Designing a minibinder for a Bradyrhizobium DUF7665 protein

The target is a DUF7665 domain-containing protein from Bradyrhizobium, and the sequence used here may cover just one domain of it.

Target sequence: MTPDHAALRADIDSLTFKLGSKRGKWGLEALEFPIAYFTIAAPKREQGPKRFLLRVDCRSYPALAPTSQLWDGRTDTALSVDQRPMGRTGVLVAFTPWNACLYHPIDRIARDHWPNQFEELTWKPGSTVLTLLEIVHGLINNPDYLVSTAPDAAAALRRTLVA

Starting binder, a 77-residue minibinder: KLTGLEKIKRLLYIGIMTMNEKTKDALSEFMKLIIKNMKSLTPKQNEEIAKRLEKLLKENDNVTEEQLRKIFKDVVK

Here is the predicted structure of the unmutated complex.
């Protein structure tokens, strides 16, 4: 097990991760290092998915920021535009399918769009996958999240289901 | 170097995260308009939209949906 893999495993096995999982905020769907797949709880609503799947590329963890995006576990591709969380402000911006990333200062790919801005939101020493999961959970469970048409099945990797 | 579309994304993020609530609402509607049309926008159109959006955001404390739709309409005939 490489040092980056071991560091990620330790954070996933941490009490903080397990408490968030027990509280129903997130879960580990699969770890195929360097790729981790997490479920993220959505707010309780009459319509819409109960959770989303987040694909996170953790290469060189934690020295490099992860890059992530919402995922369709049925097709093993990025969640389509029509199925992404829709709403106002930060929810709409973060989950747009403009790049293969989370459009937020913490993301490895997006971070260079805001040089010298939003430094409190960036990946820095002490940041962990839990930092990322809290941000994504907070975005999805923000009052500005209004609707998604993603089916619940999209939050599970089909290739991990036993035929 | 950022493409014109990436400049638009950056400007919208900055505006949505830093400006007043009415402007945030207007910018959110404009983002939806850009997303709806992004496959048909040329690189030159994206650069021009980015330029006009930047000027509008720098020169105004309040930005309306009408002003933003005018940028789009004027650039994308």
């Amino acid at each position: 097990m490489t040092p980056d893999h071991a560091a990620l495993r330790a954070d996933i096995d941490s009490l903080t991760f397990k408490l968030g999982s027990k509280r129903g905020k997130w879960g580990l769907e699969a770890l195929e290092f360097p790729i981790a797949y997490f479920t993220i709880a959505a707010p309780k609503r009459e319509q819409g998915p109960k959770r989303f799947l987040l694909r996170v590329d953790c290469r060189s963890y934690p020295a490099l920021a992860p890059t992530s995006q919402l995922w369709d576990g049925r097709t093993d591709t990025a969640l389509s535009v029509d199925q992404r969380p829709m709403g106002r402000t930060g929810v709409l911006v973060a989950f747009t399918p403009w790049n293969a990333c989370l459009y937020h200062p913490i993301d490895r790919i997006a971070r260079d769009h805001w040089p010298n801005q939003f430094e409190e939101l960036t990946w820095k020493p002490g940041s962990t996958v839990l930092t990322l999961l809290e941000i994504v959970h907070g975005l999805i469970n923000n009052p500005d999240y209004l609707v998604s048409t993603a089916p619940d099945a999209a939050a599970a990797l089909r290739r991990t289901l036993v035929a | 170097k950022l493409t014109g579309l990436e400049k638009i994304k950056r400007l919208l993020y900055i505006g949505i995260m830093t400006m007043n609530e009415k402007t945030k609402d207007a910018l959110s509607e404009f983002m939806k308009l850009i997303i709806k049309n992004m496959k048909s926008l040329t690189p030159k159109q994206n650069e021009e939209i980015a330029k006009r959006l930047e000027k509008l955001l720098k020169e105004n404390d309040n930005v309306t949906e009408e002003q933003l739709r005018k940028i789009f309409k004027d650039v994308v005939k």

The site is built largely from target loops, which carry R88, T89, T96, P97, W98, Y103, P105, W114 and F118, while L92, V93 and H113 lie in helices. The binder faces this surface with its first two helices. Every structure and outcome here is computed by a predictive model, and no binding has been measured. Each variant is made from the running best and compared with it.

Variant 1. What comes of M to Q at position 17, in the binder's first helix? Prediction: the calculation has no real preference. Both methionine and glutamine lie against the target's F118. They are similar in length, so this contact seems to tolerate a polar tip. The starting design remains the running best.

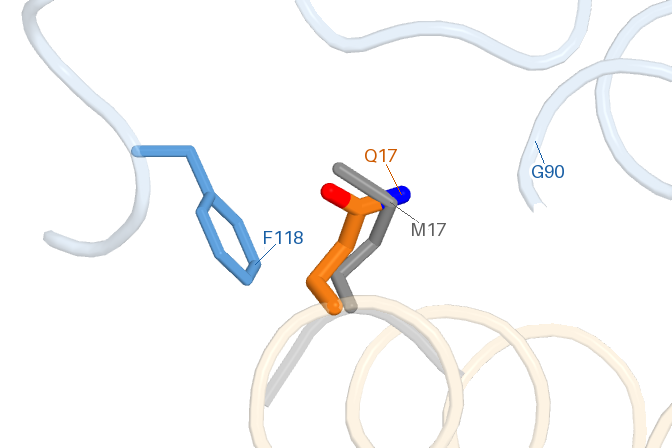
M to Q at binder position 17 is shown near G90 and F118, with the old side chain gray, the new one orange and the target's residues blue. Dashes in these pictures mark polar contacts in a single prediction; only those that persist from model to model count as bonds in the text.

Variant 2. How does I to Y at position 14, on the same helix, fare? Prediction: it is disfavored by the calculation. Isoleucine rests against the target's W114 and F118, whereas tyrosine leaves both and touches Q117. Elsewhere, binder K9 gains a hydrogen bond to the W98 backbone, and binder K24 loses contact with T89. The ring probably fits poorly where a compact, branched side chain sat, and I14 stays.

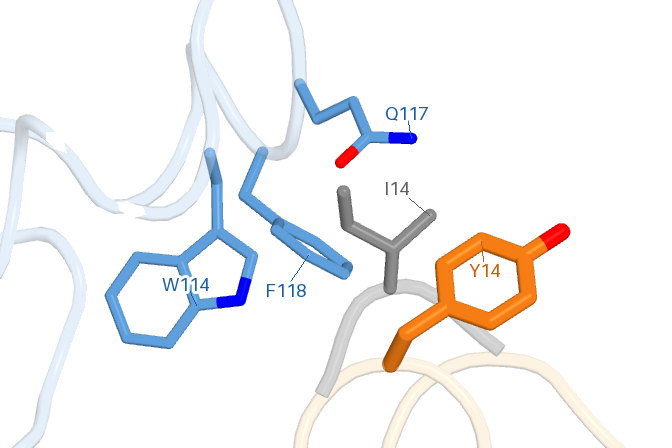
Binder position 14 changes from I to Y beside the target's W114, Q117 and F118.

Variant 3. What about E to S at position 6, early in the first helix? Prediction: the variant is neither favored nor disfavored. Glutamate lies against the target's H113, while the shorter serine only grazes H113 and Y103. In this design, the glutamate's contact appears to add little. E6 is retained.

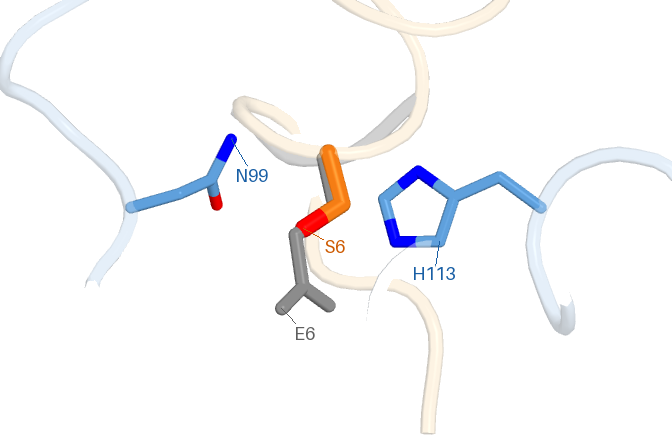
E to S at binder position 6 appears with the target's N99 and H113.

Variant 4. What is the effect of M to V at position 31, in the binder's second helix? Prediction: the calculation favors it. Methionine reaches the target's L92, V93, T96 and W98, while valine keeps only L92 and W98. Binder S28 also comes to rest against R88. A shorter, less flexible hydrophobic side chain may let the helix settle more comfortably, even though it touches less of the target. This variant becomes the running best.

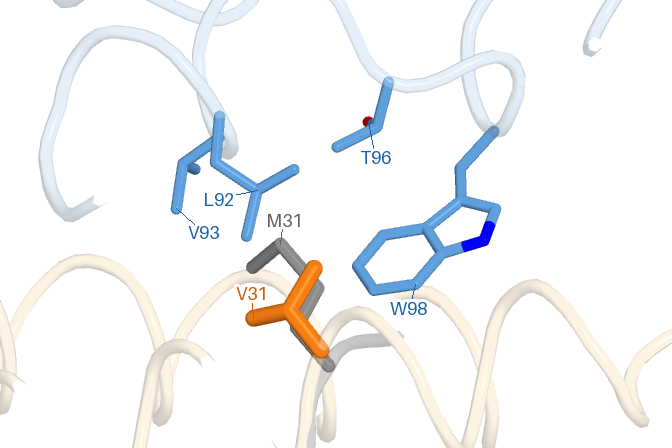
The M to V mutation at binder position 31 is drawn among the target's L92, V93, T96 and W98.

Variant 5. How does the design respond to K to L at position 9, in the first helix? Prediction: this mutation is favored by the calculation. Lysine and leucine both contact the target's W98 and Y103, but leucine offers these rings a nonpolar surface with no charge to accommodate, which is a plausible source of the gain. The surroundings shift too: binder E6 now lies against W98, while binder V31 and I35 lose touch with it. L9 joins V31 in the running best.

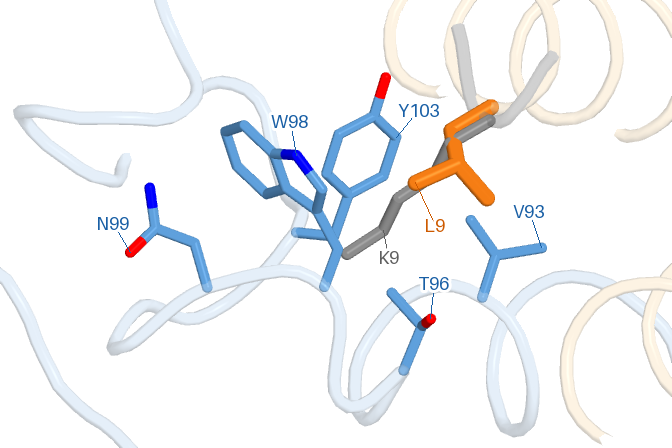
K to L at binder position 9 is shown with the target's V93, T96, W98, N99 and Y103.

Variant 6. What follows from L to K at position 5, near the start of the first helix? Prediction: the calculation disfavors the change. In the running best, L5 sits against the target's W98, which lysine hardly reaches. Binder L9 picks up T96, and binder I35 loses P97. The likely cost is the loss of nonpolar cover on the tryptophan, and L5 is kept.

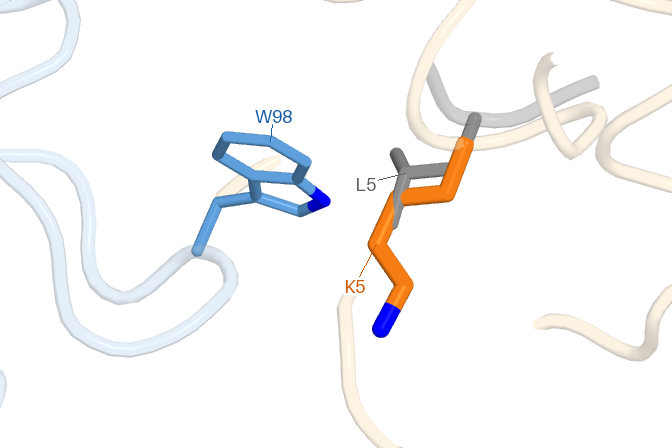
Binder position 5 changes from L to K next to the target's W98.

Variant 7. How does E to Q at position 6 turn out? Prediction: it is strongly disfavored by the calculation. In the running best, E6 hydrogen bonds to the target's W98 and lies against both W98 and H113. Glutamine keeps H113 but leaves W98 and hydrogen bonds to N99. Binder I34 and I35 come into contact with W98, and I35 loses P97.

Since the two side chains are nearly the same shape, the charge or the bond to W98 probably matters. Serine was tolerated here, but in a design where E6 had no such bond. Glutamate stays.

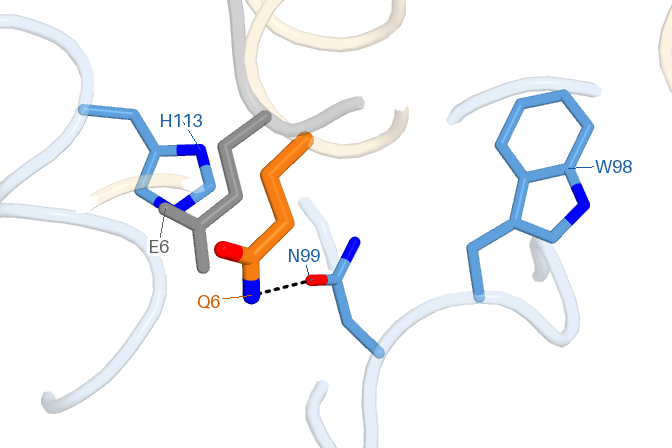
E to Q at binder position 6 is drawn with the target's W98, N99 and H113.

Variant 8. What happens with I to F at position 14? Prediction: the calculation disfavors it by a wide margin. Phenylalanine holds on to the target's F118 but gives up W114, while binder S28 gains a hydrogen bond to the R88 backbone. Both aromatic replacements lose W114, which suggests that isoleucine's shape matters beyond its hydrophobicity. The running best is unchanged.

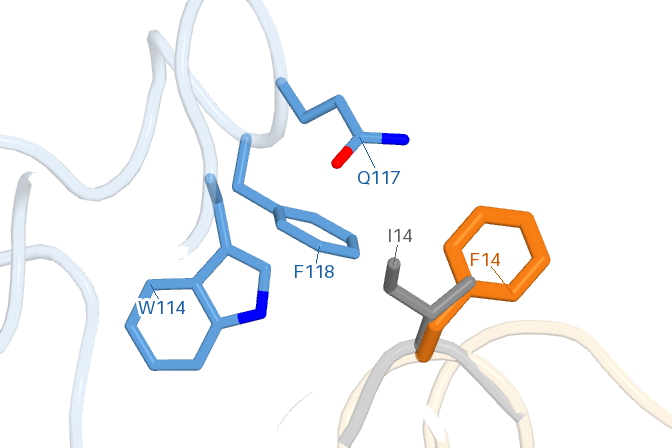
The I to F mutation at binder position 14 appears beside the target's W114, Q117 and F118.

Variant 9. Where does E to L at position 6 leave the design? Prediction: the variant is heavily disfavored. Leucine touches the target's W98 and H113, as glutamate does, but its side chain cannot form a hydrogen bond. Nonpolar contact alone seems a poor substitute here, although the same residue suits position 9, one turn along the binder's helix. E6 remains.

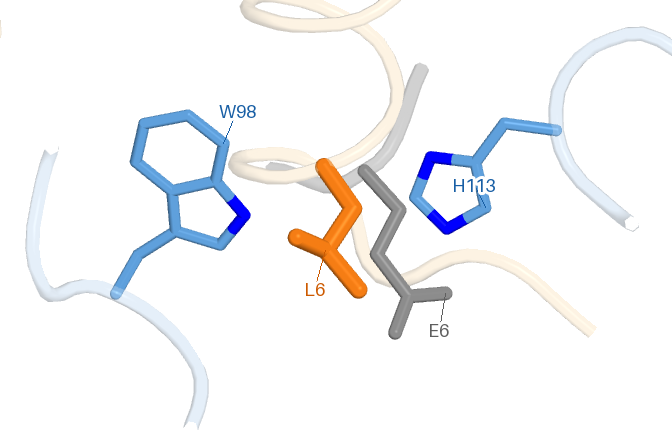
E to L at binder position 6 is shown with the target's W98 and H113.

Variant 10. What does E to Y at position 6 do? Prediction: the calculation strongly disfavors this mutation. Tyrosine contacts the target's W98, N99 and H113, and hydrogen bonds to the backbone of W98 and N99 and to the N99 side chain. Binder I35 gains W98, while binder S28 loses its bond to the T89 backbone. The new bonds apparently do not make up for the one glutamate forms with W98, so the variant is dropped.

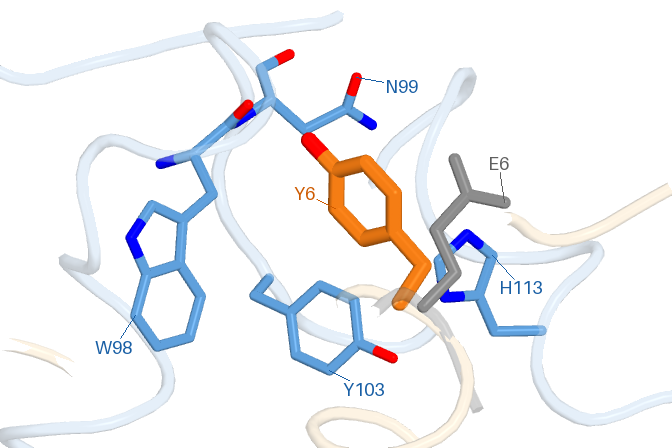
Binder position 6 changes from E to Y among the target's W98, N99, Y103 and H113.

Variant 11. And E to H at position 6? Prediction: histidine is sharply disfavored by the calculation. Like glutamine, it stays against the target's H113 and trades W98 for a hydrogen bond to N99, and binder I35 again loses P97. Being polar does not seem sufficient when the bond goes to a different partner. The running best keeps E6.

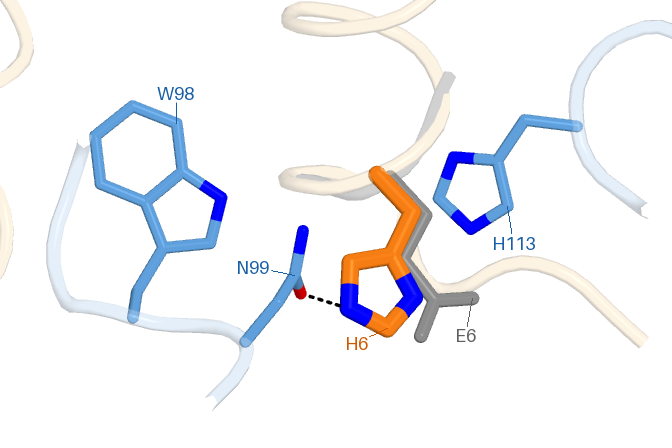
E to H at binder position 6 appears with the target's W98, N99 and H113.

Variant 12. What is the result of M to I at position 38, farther along the second helix? Prediction: the calculation disfavors it. Both side chains lie against the target's P97, so the contacts do not explain the difference. Isoleucine's branching close to the backbone may suit this spot less well than methionine's flexible chain. M38 is retained.

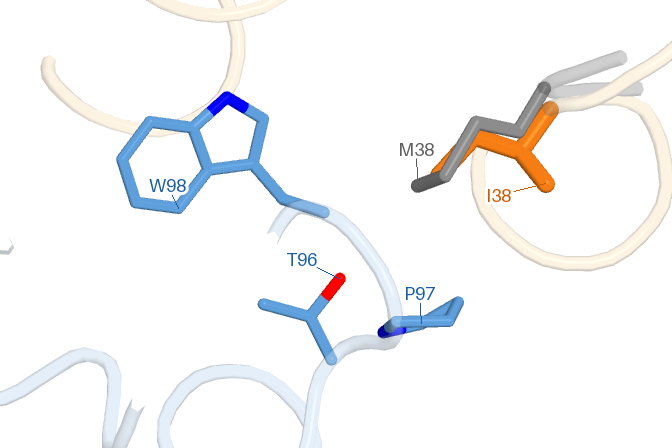
M to I at binder position 38 is drawn near the target's T96, P97 and W98.

Variant 13. How does E to K at position 6 compare? Prediction: it is strongly disfavored. Lysine still lies along the target's W98 and H113, but the hydrogen bond is gone. Its positively charged tip donates hydrogen bonds and cannot accept one from a tryptophan's ring NH, the role glutamate probably plays. E6 stays in place.

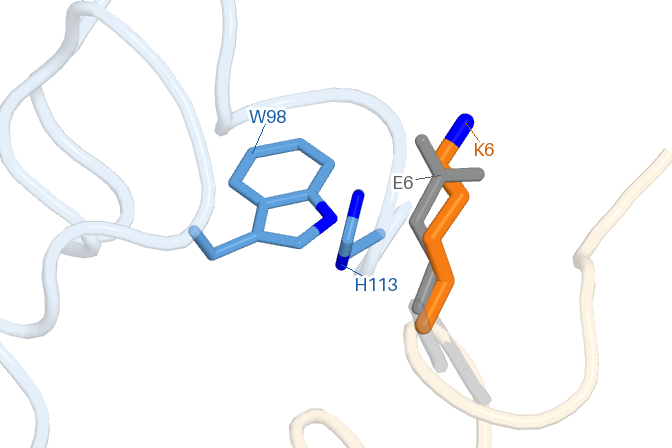
The E to K mutation at binder position 6 is shown beside the target's W98 and H113.

Variant 14. What comes of I to A at position 35, in the second helix? Prediction: the variant is disfavored by the calculation. Isoleucine covers the target's T96 and P97, while alanine makes no lasting contact with the target. A methyl group is probably too short to reach this loop, and I35 is kept.

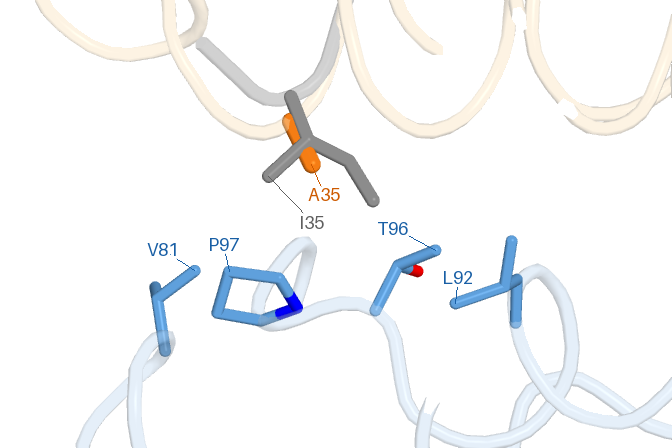
Binder position 35 changes from I to A near the target's V81, L92, T96 and P97.

Variant 15. What about L to A at position 5? Prediction: the calculation disfavors this change. Leucine's contact with the target's W98 disappears, and alanine finds no stable partner. Together with the lysine variant, this suggests that the position needs both nonpolar character and enough reach to meet the ring. L5 remains.

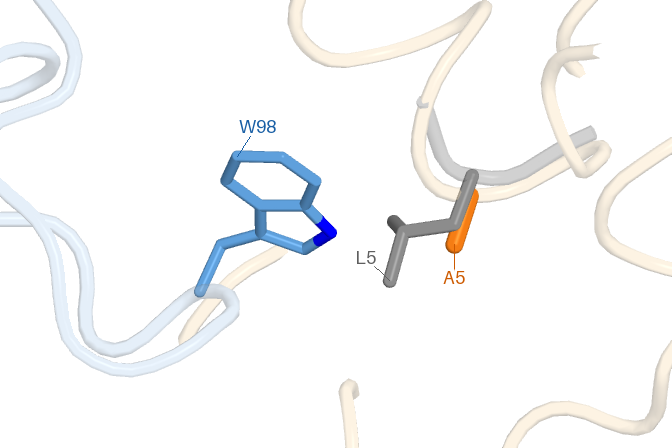
L to A at binder position 5 appears next to the target's W98.

Variant 16. How does E to M at position 6 fare? Prediction: methionine is heavily disfavored by the calculation. It has roughly glutamate's reach and preserves contact with the target's W98 and H113, but forms no hydrogen bond. As with leucine, filling the space appears insufficient without the polar interaction. The running best is unchanged.

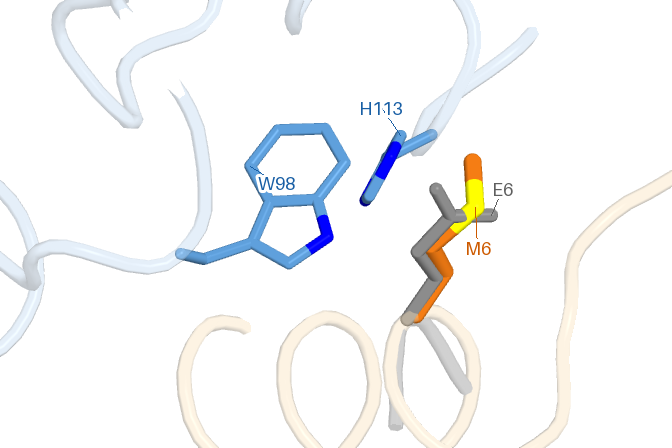
E to M at binder position 6 is drawn with the target's W98 and H113.

Variant 17. What happens with Y to I at position 13, in the first helix? Prediction: the calculation strongly disfavors it. Tyrosine nestles among the target's V93, Y103, P105, W114 and F118. With isoleucine, the model cannot place the binder with confidence, so no new contacts can be described. The large ring probably anchors the interface in a way that a smaller, branched side chain cannot. Y13 stays.

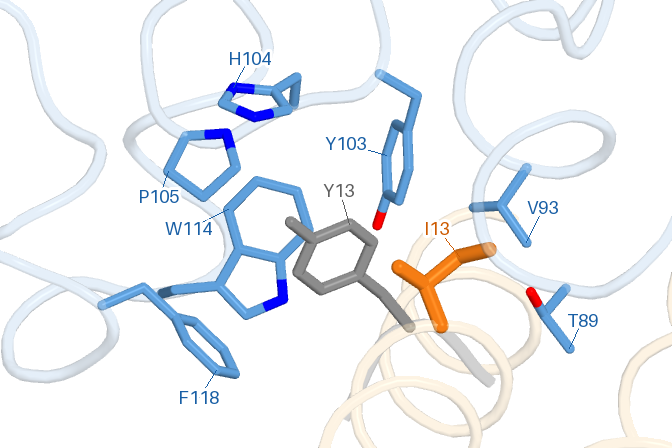
Y to I at binder position 13 is laid onto the earlier design's pose, with the target's T89, V93, Y103, H104, P105, W114 and F118.

The best design overall is variant 5, which carries M to V at position 31 and K to L at position 9. The calculation strongly favors it over the starting design and is confident in its predicted interface.

Final sequence: KLTGLEKILRLLYIGIMTMNEKTKDALSEFVKLIIKNMKSLTPKQNEEIAKRLEKLLKENDNVTEEQLRKIFKDVVK

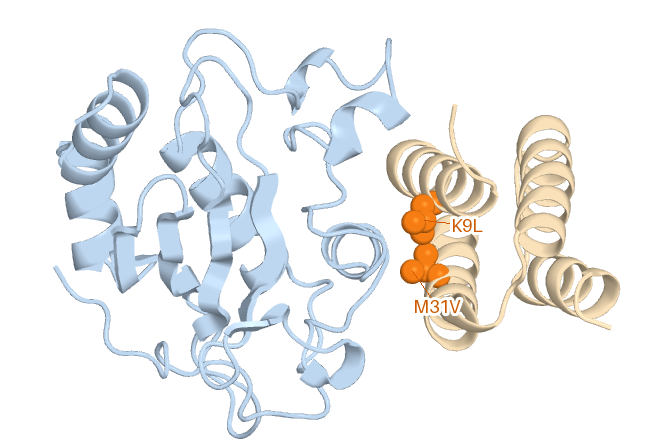
The whole final complex shows the target in pale blue, the binder in pale orange and the side chains that differ from the start as orange spheres.

For this target, the predictions favor a first helix that places Y13 in the hydrophobic patch formed by the target's V93, Y103, P105, W114 and F118, with a compact I14 against W114 and F118. Around the target's W98, they favor leucines at binder positions 5 and 9 and a hydrogen-bonding glutamate at position 6. Position 17 accepts methionine or glutamine, at least in the starting design.

On the binder's second helix, they favor a small V31 against the target's L92 and V93, I35 over T96 and P97, and M38 on P97. Binder E21 and D25 form salt bridges with the target's R88, and binder S28 hydrogen bonds to the T89 backbone, though none of these positions is tested by mutation.

The predictions argue against aromatic rings at position 14, lysine at 5 or 9, alanine at 5 or 35, and isoleucine at 13 or 38. They also weigh heavily against replacing E6 once it bonds to W98, even with a residue that makes more contacts.